# Antibody contacts on a Microcystis Hfq-related protein

A loop tyrosine, flanked by a histidine and an aspartate, marked the site on this target, an Hfq-related domain-containing protein from Microcystis.

Target sequence: MSQFDPGLPSIKQVQSYIQEKREVEIKLSTDDLLVGRILWQDVNCLYLVDHYDKPTLIWQQSLVYLRPKA

Starting antibody Fv: VH: QVQLQQSGPRLVRPSQTLSLTCAISGDSVDSSGYSWSWIRQSPSRGLEWLGRTFYLPLWSNDYAVSVKSRITVNPDTSRNQFTLQLNSVTPEDTALYYCARSRLFGPGRYFAYWGQGTLVTVSS VL: QSALTQPASVSGSPGQSITISCTGTSSDKVPIDIVSWYQQHPDKAPKVLLYDVSKRPSGVSSRFSGSKSGNTASLTISGLQAEDQADYHCSSRLRSFQDVFGGGTKLTVL

Structure prediction before any mutation:
């Protein structure tokens, strides 16, 4: 059980986006597309803030993909 | 209600660090949902947003590209204030400096509260 | 440098209506639907007049109105009065999460 494994490549990649303040696109299983920057992550959630600084707490189980925005 | 009171030196030498403080009354600097900014004004550049700090629910910063290599905006919860540090100043940094507060999101997101302004001159 | 362009000056006579424009550059894709307007008298901090293009905070006269068309937001001041003589600034937020101001417009009354 790896609840807090910061060594995973996926966790490291998201952490680099957080450090860079990189704007990302996140596709949810609901087919919603969210755009913003990730302020933090934990084992269960991503905390996304959009262009207006409006926060959305995203449960990681609902992700389809995450990609940097150009 | 909410008031912003600025302090700091009015004369800074080239290559030194400009440091200003904005003391807050009527609310807390770590109140969630608010952004604490520094904005400057000069005849050649007009109003220029420099950067902000905000708590949501961790502290974060945003900086204008033009100054991001030289700027730091820090909250100080113990003194209920936030500061500007601008390194390696030149005469181009001469301006009237304001601190200001806005909401992070929702209706009314604009700079509603401003400090009184501090004219900082950078010269030898 | 600024992603928002305003005319340097405008003038009008008391009682007239005037309009100040704020145009975003295409290279920055400035969001026009979140433009705010500020009035600034000499030696005073700016005071917000409008936000989100056309919304007025409590206490702001209905003589100040806003609109947008294409890549331009506009501030209209009707029934011009002597105390309207001031500098006017527009602002928005870039997709890089930076706030920006227009260059400012000096309004001269008579």
């Amino acid at each position: 059980m790896s609840q807090f494994d910061p060594g995973l490549p996926s966790i490291k990649q998201v952490q680099s986006y957080i450090q860079e303040k990189r704007e990302v696109e996140i596709k949810l299983s609901t087919d919603d597309l969210l755009v913003g920057r990730i302020l933090w992550q934990d084992v269960n959630c991503l905390y996304l803030v959009d262009h207006y600084d409006k926060p959305t707490l995203i449960w990681q189980q609902s992700l389809v993909y995450l990609r940097p925005k150009a | 209600q909410v008031q912003l009171q600025q302090s700091g030196p009015r004369l800074v030498r080239p290559s030194q660090t400009l440091s200003l403080t904005c003391a807050i009354s009527g609310d807390s600097v770590d109140s969630s949902g608010y952004s604490w900014s520094w904005i400057r004004q000069s005849p050649s550049r007009g109003l220029e947003w420099l950067g902000r700090t905000f708590y949501l629910p961790l502290w974060s910063n945003d900086y204008a590209v033009s100054v991001k290599s030289r700027i730091t905006v820090n909250p100080d919860t113990s003194r209920n204030q936030f500061t500007l540090q601008l390194n390696s100043v030149t005469p181009e940094d001469t301006a009237l400096y304001y601190c200001a507060r806005s909401r992070l999101f929702g209706p009314g997101r604009y700079f509603a509260y401003w400090g009184q302004g501090t004219l900082v001159t950078v010269s030898s | 440098q600024s992603a928002l362009t305003q005319p340097a000056s405008v003038s009008g006579s008391p009682g007239q209506s005037i309009t100040i424009s704020c145009t975003g550059t295409s290279s920055d894709k400035v969001p026009i639907d979140i433009v705010s307007w500020y009035q600034q008298h000499p030696d005073k901090a700016p005071k917000v007049l409008l936000y989100d293009v056309s919304k007025r905070p409590s206490g702001v006269s209905s003589r100040f109105s806003g609109s947008k068309s294409g890549n331009t937001a506009s501030l209209t001041i009707s029934g011009l009065q002597a105390e309207d003589q001031a500098d006017y600034h527009c602002s928005s937020r870039l997709r890089s999460f930076q706030d920006v101001f227009g260059g400012g417009t000096k309004l001269t009354v008579l």

All structures and binding changes were computed, not measured. Numbering runs sequentially along each chain, and residues without a heavy-chain or light-chain label belong to the target. Each trial was built on and compared with the incumbent, the best design so far.

## The H51–Y52 loop and the W40 patch

In trial 1, heavy-chain L58→F and R109→Y with light-chain R93→N pushed predicted binding downward. The leucine had rested against W40, the heavy-chain arginine against Y52, and the light-chain arginine had formed a salt bridge with D53. The variant could not be placed reliably, so its contacts were unknown.

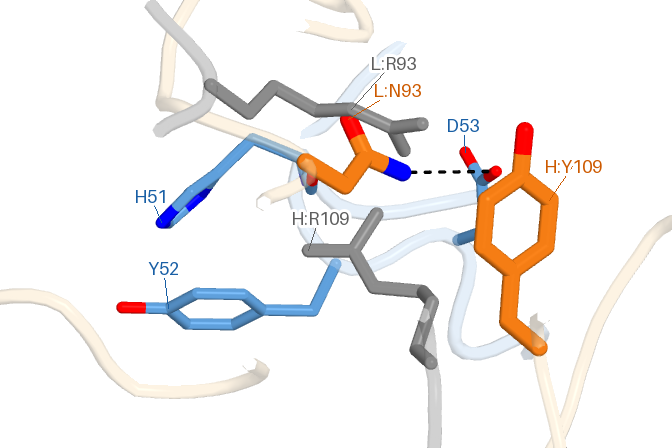
Light-chain R93→N and heavy-chain R109→Y near H51, Y52 and D53, with old side chains gray, new ones orange and target residues blue. Throughout, dashed lines are the polar contacts of just the one model drawn; the description keeps to bonds found in a majority of the models.

In trial 2, heavy-chain G106→S and light-chain P31→L greatly boosted predicted affinity, and both were kept. The proline had only grazed H51, whereas the leucine lay against both H51 and Y52, plausibly covering their rings with its longer nonpolar side chain. The serine brushed Y52, and light-chain R95 gained a backbone hydrogen bond to H51. Neither replacement was tested alone.

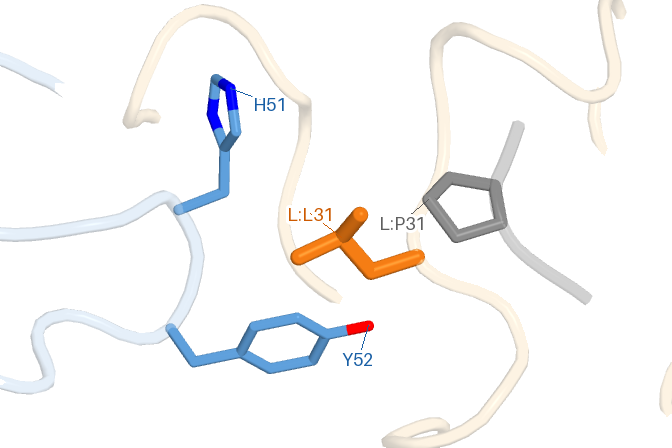
Light-chain P31→L beside H51 and Y52.

Bearing heavy-chain P57→F and light-chain R93→S, the trial 3 binder was predicted to bind far less strongly. The proline had contacted W40 and Y47, and the arginine had paired with D53. No dependable pose emerged. As in trial 1, removing that salt bridge was one possible cause.

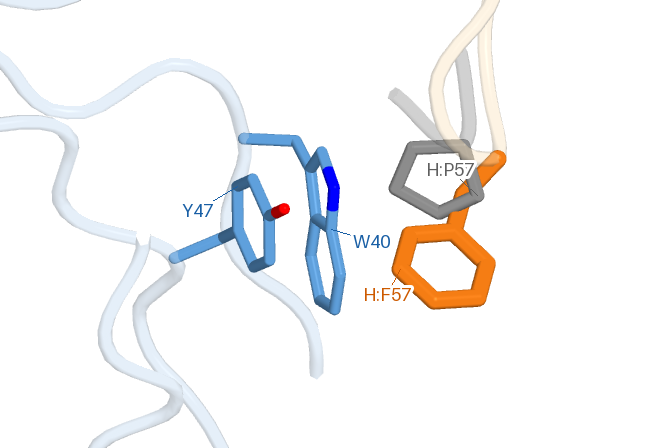
Heavy-chain P57→F beside W40 and Y47.

## The CDR3 loops against G36, R37 and D53

For the trial 4 variant, heavy-chain F105→P with light-chain F97→W, modelled binding strength grew, making it the incumbent. The tryptophan kept the old contacts with G36, R37 and H51 and also reached E23 and D50. It hydrogen-bonded to the D50 backbone, which a phenylalanine side chain cannot do. The proline gave up packing along D53, K54 and P55, only skimming Y52 and D53.

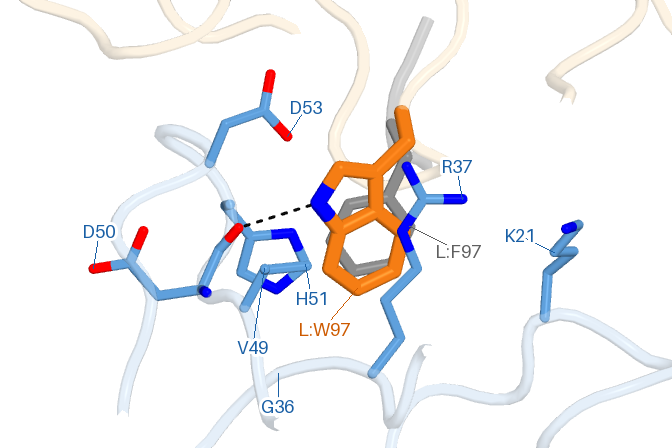
Light-chain F97→W among G36, R37, D50 and H51.

Trial 5 combined heavy-chain L104→F and P107→L with light-chain V35→A; predicted binding was roughly preserved, and the incumbent stayed. The phenylalanine made fuller contact with D53, the new leucine lost the proline's faint touch on K54, and neither valine nor alanine engaged the target.

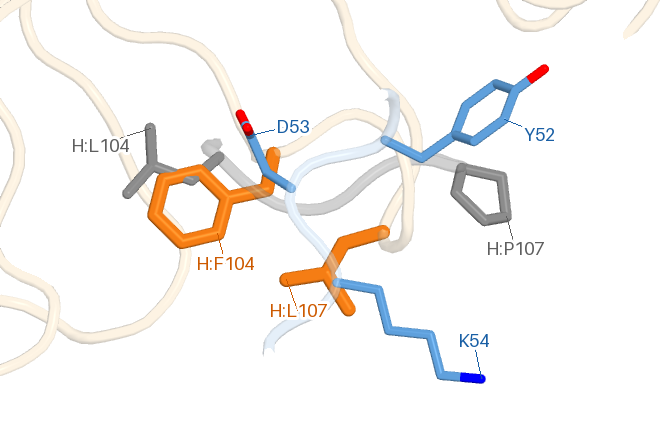
Heavy-chain L104→F and P107→L near Y52, D53 and K54.

Under heavy-chain L104→F and P107→L alone, in trial 6, computed affinity hardly moved, and neither was adopted. The phenylalanine again met only D53. Omitting the alanine replacement made little difference, suggesting that it had not masked a gain.

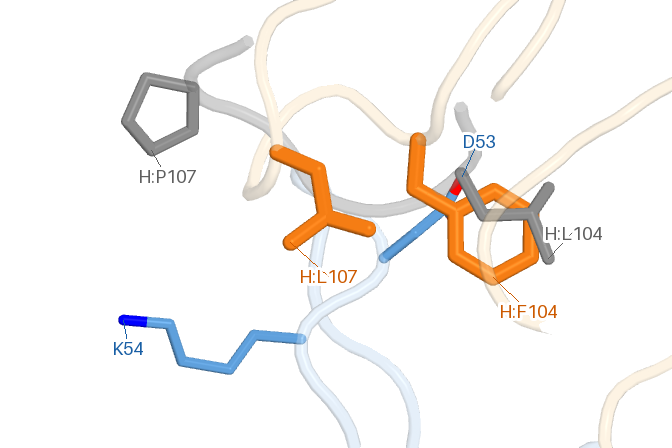
Heavy-chain L104→F and P107→L near D53 and K54.

## CDR-H2 and the surface from K21 to Y52

In trial 7, heavy-chain L58→N with light-chain D33→R drove predicted binding down. The polar asparagine lost the leucine's contact with W40. The arginine lay against H51 and Y52 but lacked the aspartate's hydrogen bond to Y52, and light-chain L31 came away from H51. Either replacement could have been responsible.

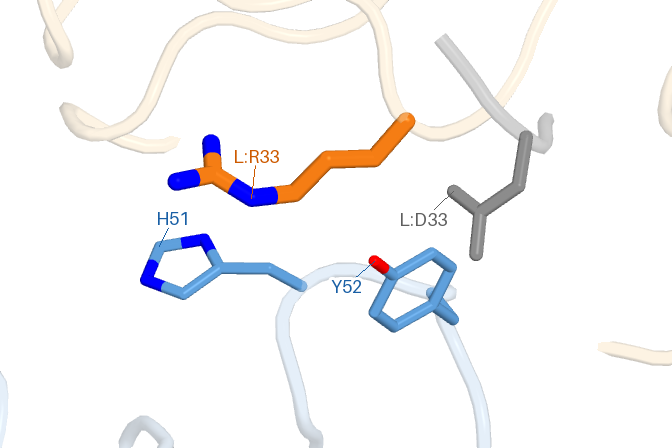
Light-chain D33→R beside H51 and Y52, with the old binder laid onto the new pose.

The heavy-chain S60→D and N61→L replacements of trial 8 left predicted affinity about level and were dropped. The aspartate turned a hydrogen bond with K21 into a salt bridge, while the leucine kept the backbone hydrogen bond to that lysine. Charge pairing there may have barely repaid the cost of shedding water.

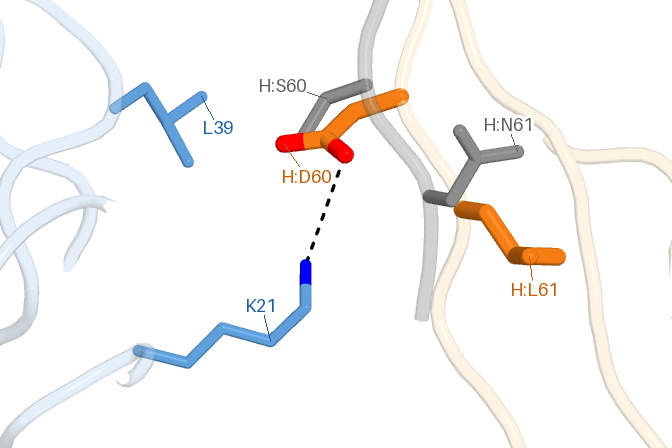
Heavy-chain S60→D and N61→L near K21 and L39.

Carrying heavy-chain S32→E, L58→M and S102→R, the trial 9 binder was expected to bind about as strongly as the incumbent, which stayed. The glutamate made no lasting contact, and methionine took over the leucine's place on W40. The new arginine and heavy-chain R52 both formed salt bridges with D53, but heavy-chain P57 left W40 and hydrogen bonds to W40 and K21 disappeared, perhaps cancelling any benefit.

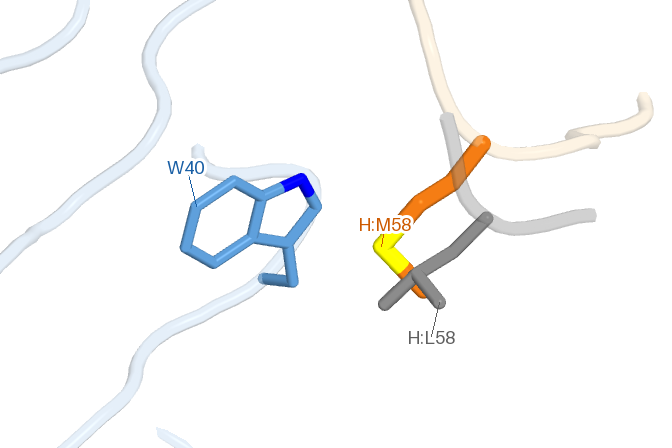
Heavy-chain L58→M beside W40.

## The H51–Y52 loop and the L39–V49 patch

For heavy-chain F54→Y with light-chain R95→G, in trial 10, predicted binding strength shrank sharply. The arginine had paired with E23 and held H51 through packing and both side-chain and backbone hydrogen bonds. Glycine kept only a glancing contact with H51 and may have loosened the loop. The tyrosine also traded nonpolar contact with L39 for a hydrogen bond to R37.

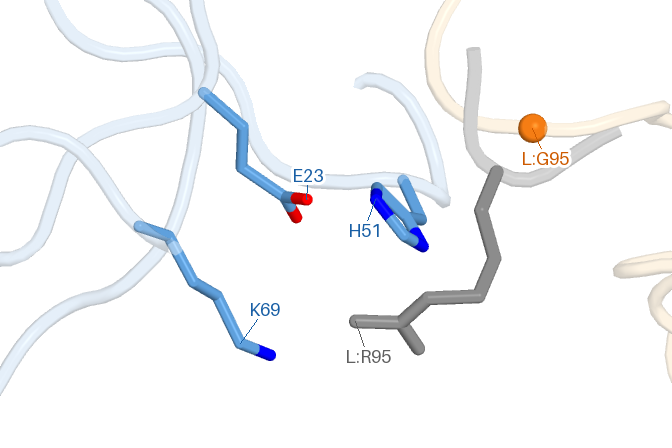
Light-chain R95→G near E23, H51 and K69.

Trial 11 introduced heavy-chain L58→M, L104→F and F111→T; modelled binding was enhanced, and all three entered the incumbent. Where leucine had grazed D53, the phenylalanine now covered L39, V49 and D53, finding nonpolar partners it had missed in trials 5 and 6. The methionine lost contact with W40, and the threonine, like its predecessor, stayed off the target. The ring's value therefore seemed to depend on the accompanying replacements.

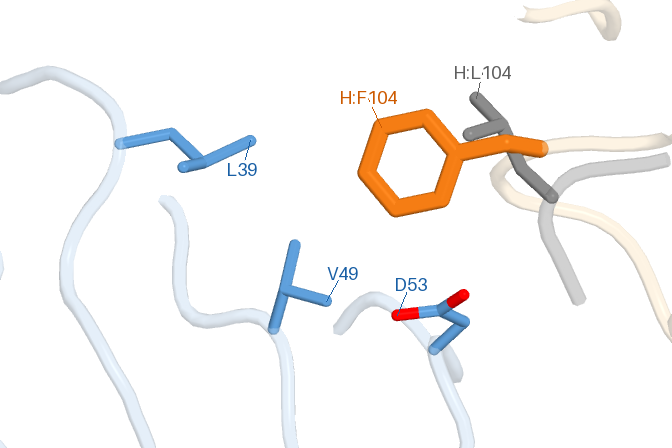
Heavy-chain L104→F beside L39, V49 and D53.

Under heavy-chain P107→L and light-chain I34→G, in trial 12, predicted affinity moved steeply downward. Glycine removed the isoleucine's packing against Y52, and salt bridges to D53 and K21 were lost elsewhere. The heavy-chain position had no stable contact before or after, and its replacement had been tolerated in earlier combinations, so the glycine was the likelier cause.

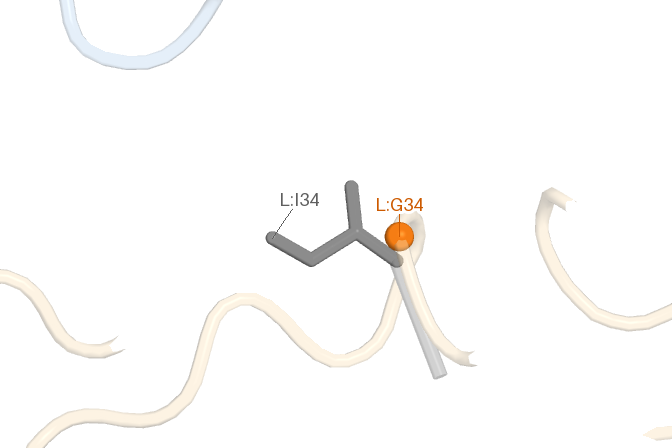
Light-chain I34→G, with the old binder laid onto the new pose and no target residue near enough to draw.

In trial 13, light-chain I34→Y and R95→H basically left computed binding where it was, and neither was retained. The tyrosine maintained packing against Y52 and added a hydrogen bond to its backbone. The histidine lost the E23 salt bridge but kept the backbone hydrogen bond to H51, and the arginine's charge near K69 was gone. Either the salt bridge was dispensable or these other changes compensated.

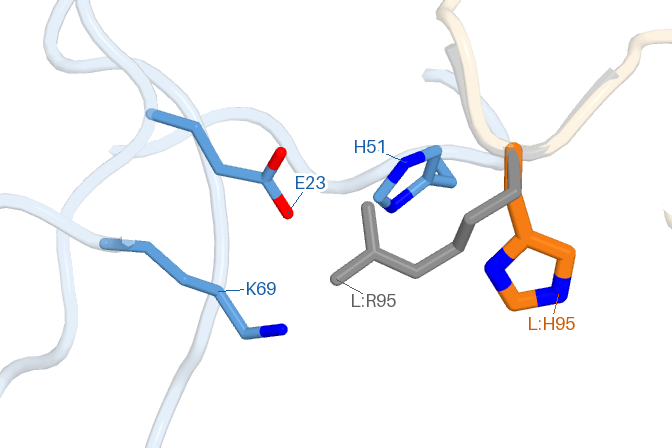
Light-chain R95→H near E23, H51 and K69.

In trial 14, heavy-chain P57→T and light-chain R95→N severely compromised predicted affinity. Threonine still contacted W40. Asparagine still lay against H51 but lost the hydrogen bonds to it, along with the E23 salt bridge. Together with the glycine and histidine variants, this suggested that the backbone bond to H51 mattered more than contact alone.

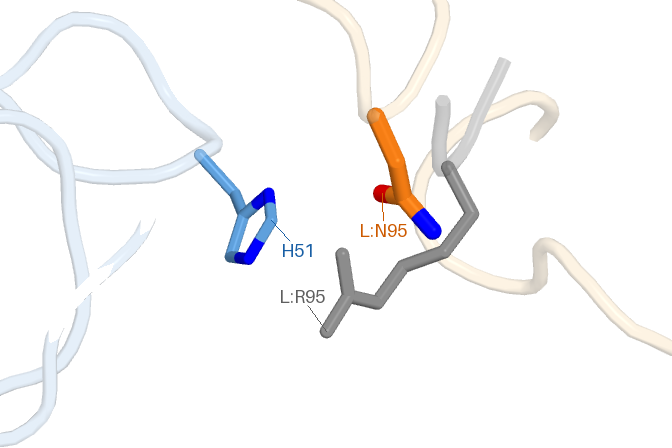
Light-chain R95→N beside H51, with the old binder laid onto the new pose.

## CDR-L3 between E23, R37 and H51

With heavy-chain R52→K and light-chain W97→Y, the trial 15 binder was predicted to bind less strongly. Lysine kept the positive charge but not the salt bridge to D53. Tyrosine preserved much of the tryptophan's packing and its hydrogen bond to E23, yet lost the G36 contact and the bond to H51. The backbone bond from light-chain R95 to H51 also disappeared.

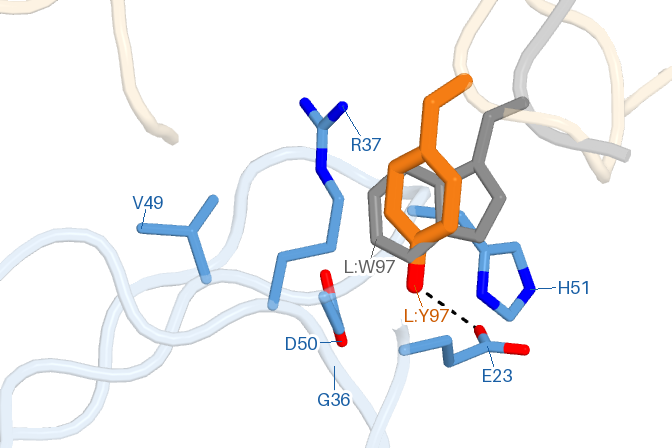
Light-chain W97→Y among E23, G36, R37, D50 and H51.

For the trial 16 variant, heavy-chain F104→L with light-chain W97→F, modelled binding strength fell. Both replacements restored starting residues. Leucine contacted D53 without reaching L39 or V49, while phenylalanine lost the D50 contact and the hydrogen bonds to E23 and H51. This supported the larger side chains as a pair, without separating their contributions.

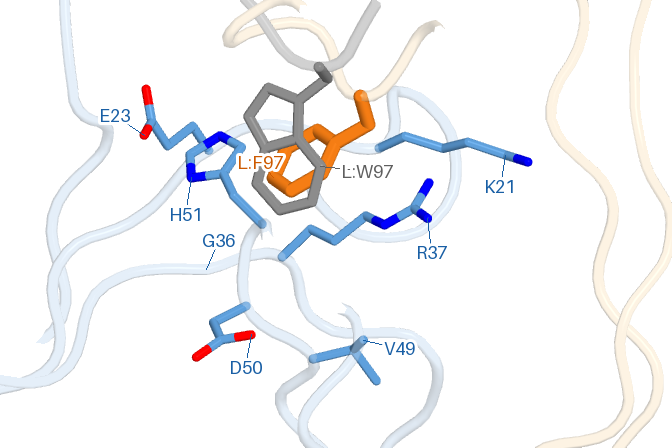
Light-chain W97→F among E23, G36, R37, D50 and H51.

Trial 17 combined light-chain R93→L, R95→N and W97→S; predicted binding was greatly diminished. Leucine rested against H51 but could not pair with D53, asparagine made no lasting contact, and serine only brushed R37. The pose shifted, consistent with these side chains having jointly anchored the antibody.

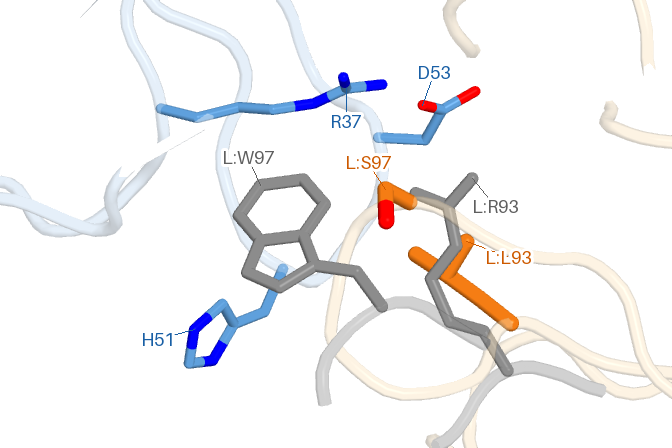
Light-chain W97→S and R93→L near R37, H51 and D53, with the old binder laid onto the new pose.

Under heavy-chain N61→E with light-chain R93→Q and W97→Q, in trial 18, expected affinity moved downward. The glutamate added a salt bridge to K21. Light-chain Q93 kept the hydrogen bond to the H51 backbone but lost the D53 salt bridge. Light-chain Q97 bonded to R37 and the D50 backbone without the tryptophan's broad packing. The new polar contacts apparently could not cover those losses.

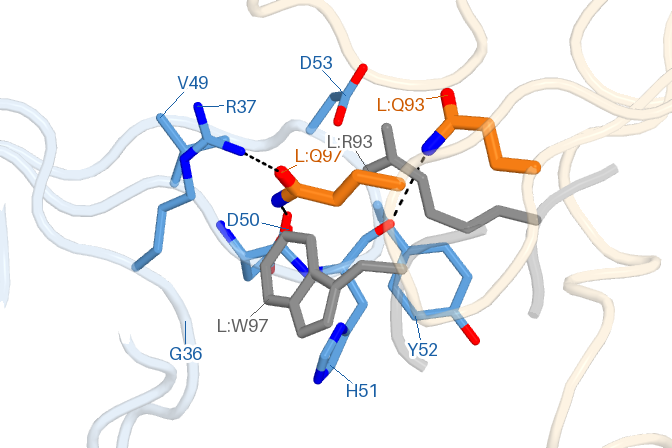
Light-chain W97→Q and R93→Q near R37, D50, H51 and D53.

## The whole interface

The best design came from trial 11. It carried heavy-chain L58→M, L104→F, F105→P, G106→S and F111→T, plus light-chain P31→L and F97→W. Its predicted binding was far better than that of the starting design, and its interface was modelled with moderate confidence.

Final sequence: VH: QVQLQQSGPRLVRPSQTLSLTCAISGDSVDSSGYSWSWIRQSPSRGLEWLGRTFYLPMWSNDYAVSVKSRITVNPDTSRNQFTLQLNSVTPEDTALYYCARSRFPSPGRYTAYWGQGTLVTVSS VL: QSALTQPASVSGSPGQSITISCTGTSSDKVLIDIVSWYQQHPDKAPKVLLYDVSKRPSGVSSRFSGSKSGNTASLTISGLQAEDQADYHCSSRLRSWQDVFGGGTKLTVL

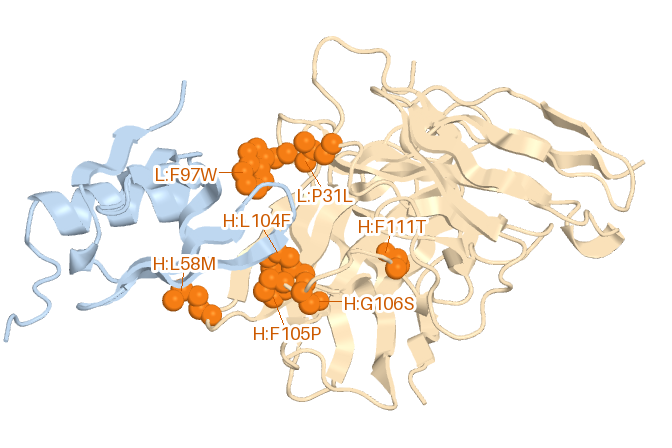
The final complex, with the target pale blue, the binder pale orange and side chains that differ from the start as orange spheres.

Because replacements came in groups, preferences at single positions remained inferences. The predictions favored a light chain that enclosed the H51–Y52 loop, with leucine at light-chain position 31 and a bulky isoleucine or tyrosine at 34. In light-chain CDR3, they favored arginine at 93 for D53, a residue at 95 that preserved the backbone bond to H51 (arginine, or histidine alongside light-chain Y34), and tryptophan at 97 for broad packing combined with hydrogen bonding.

On the heavy chain, they favored arginine at 52 for D53, proline at 57 beside W40, and phenylalanine at 104 when it could reach L39 and V49. Extra salt bridges to K21 or D53 brought no evident predicted gain. The changes to avoid were glycine at light-chain 34 or 95, asparagine at light-chain 95, loss of the charge at light-chain 93, and smaller side chains in place of light-chain W97.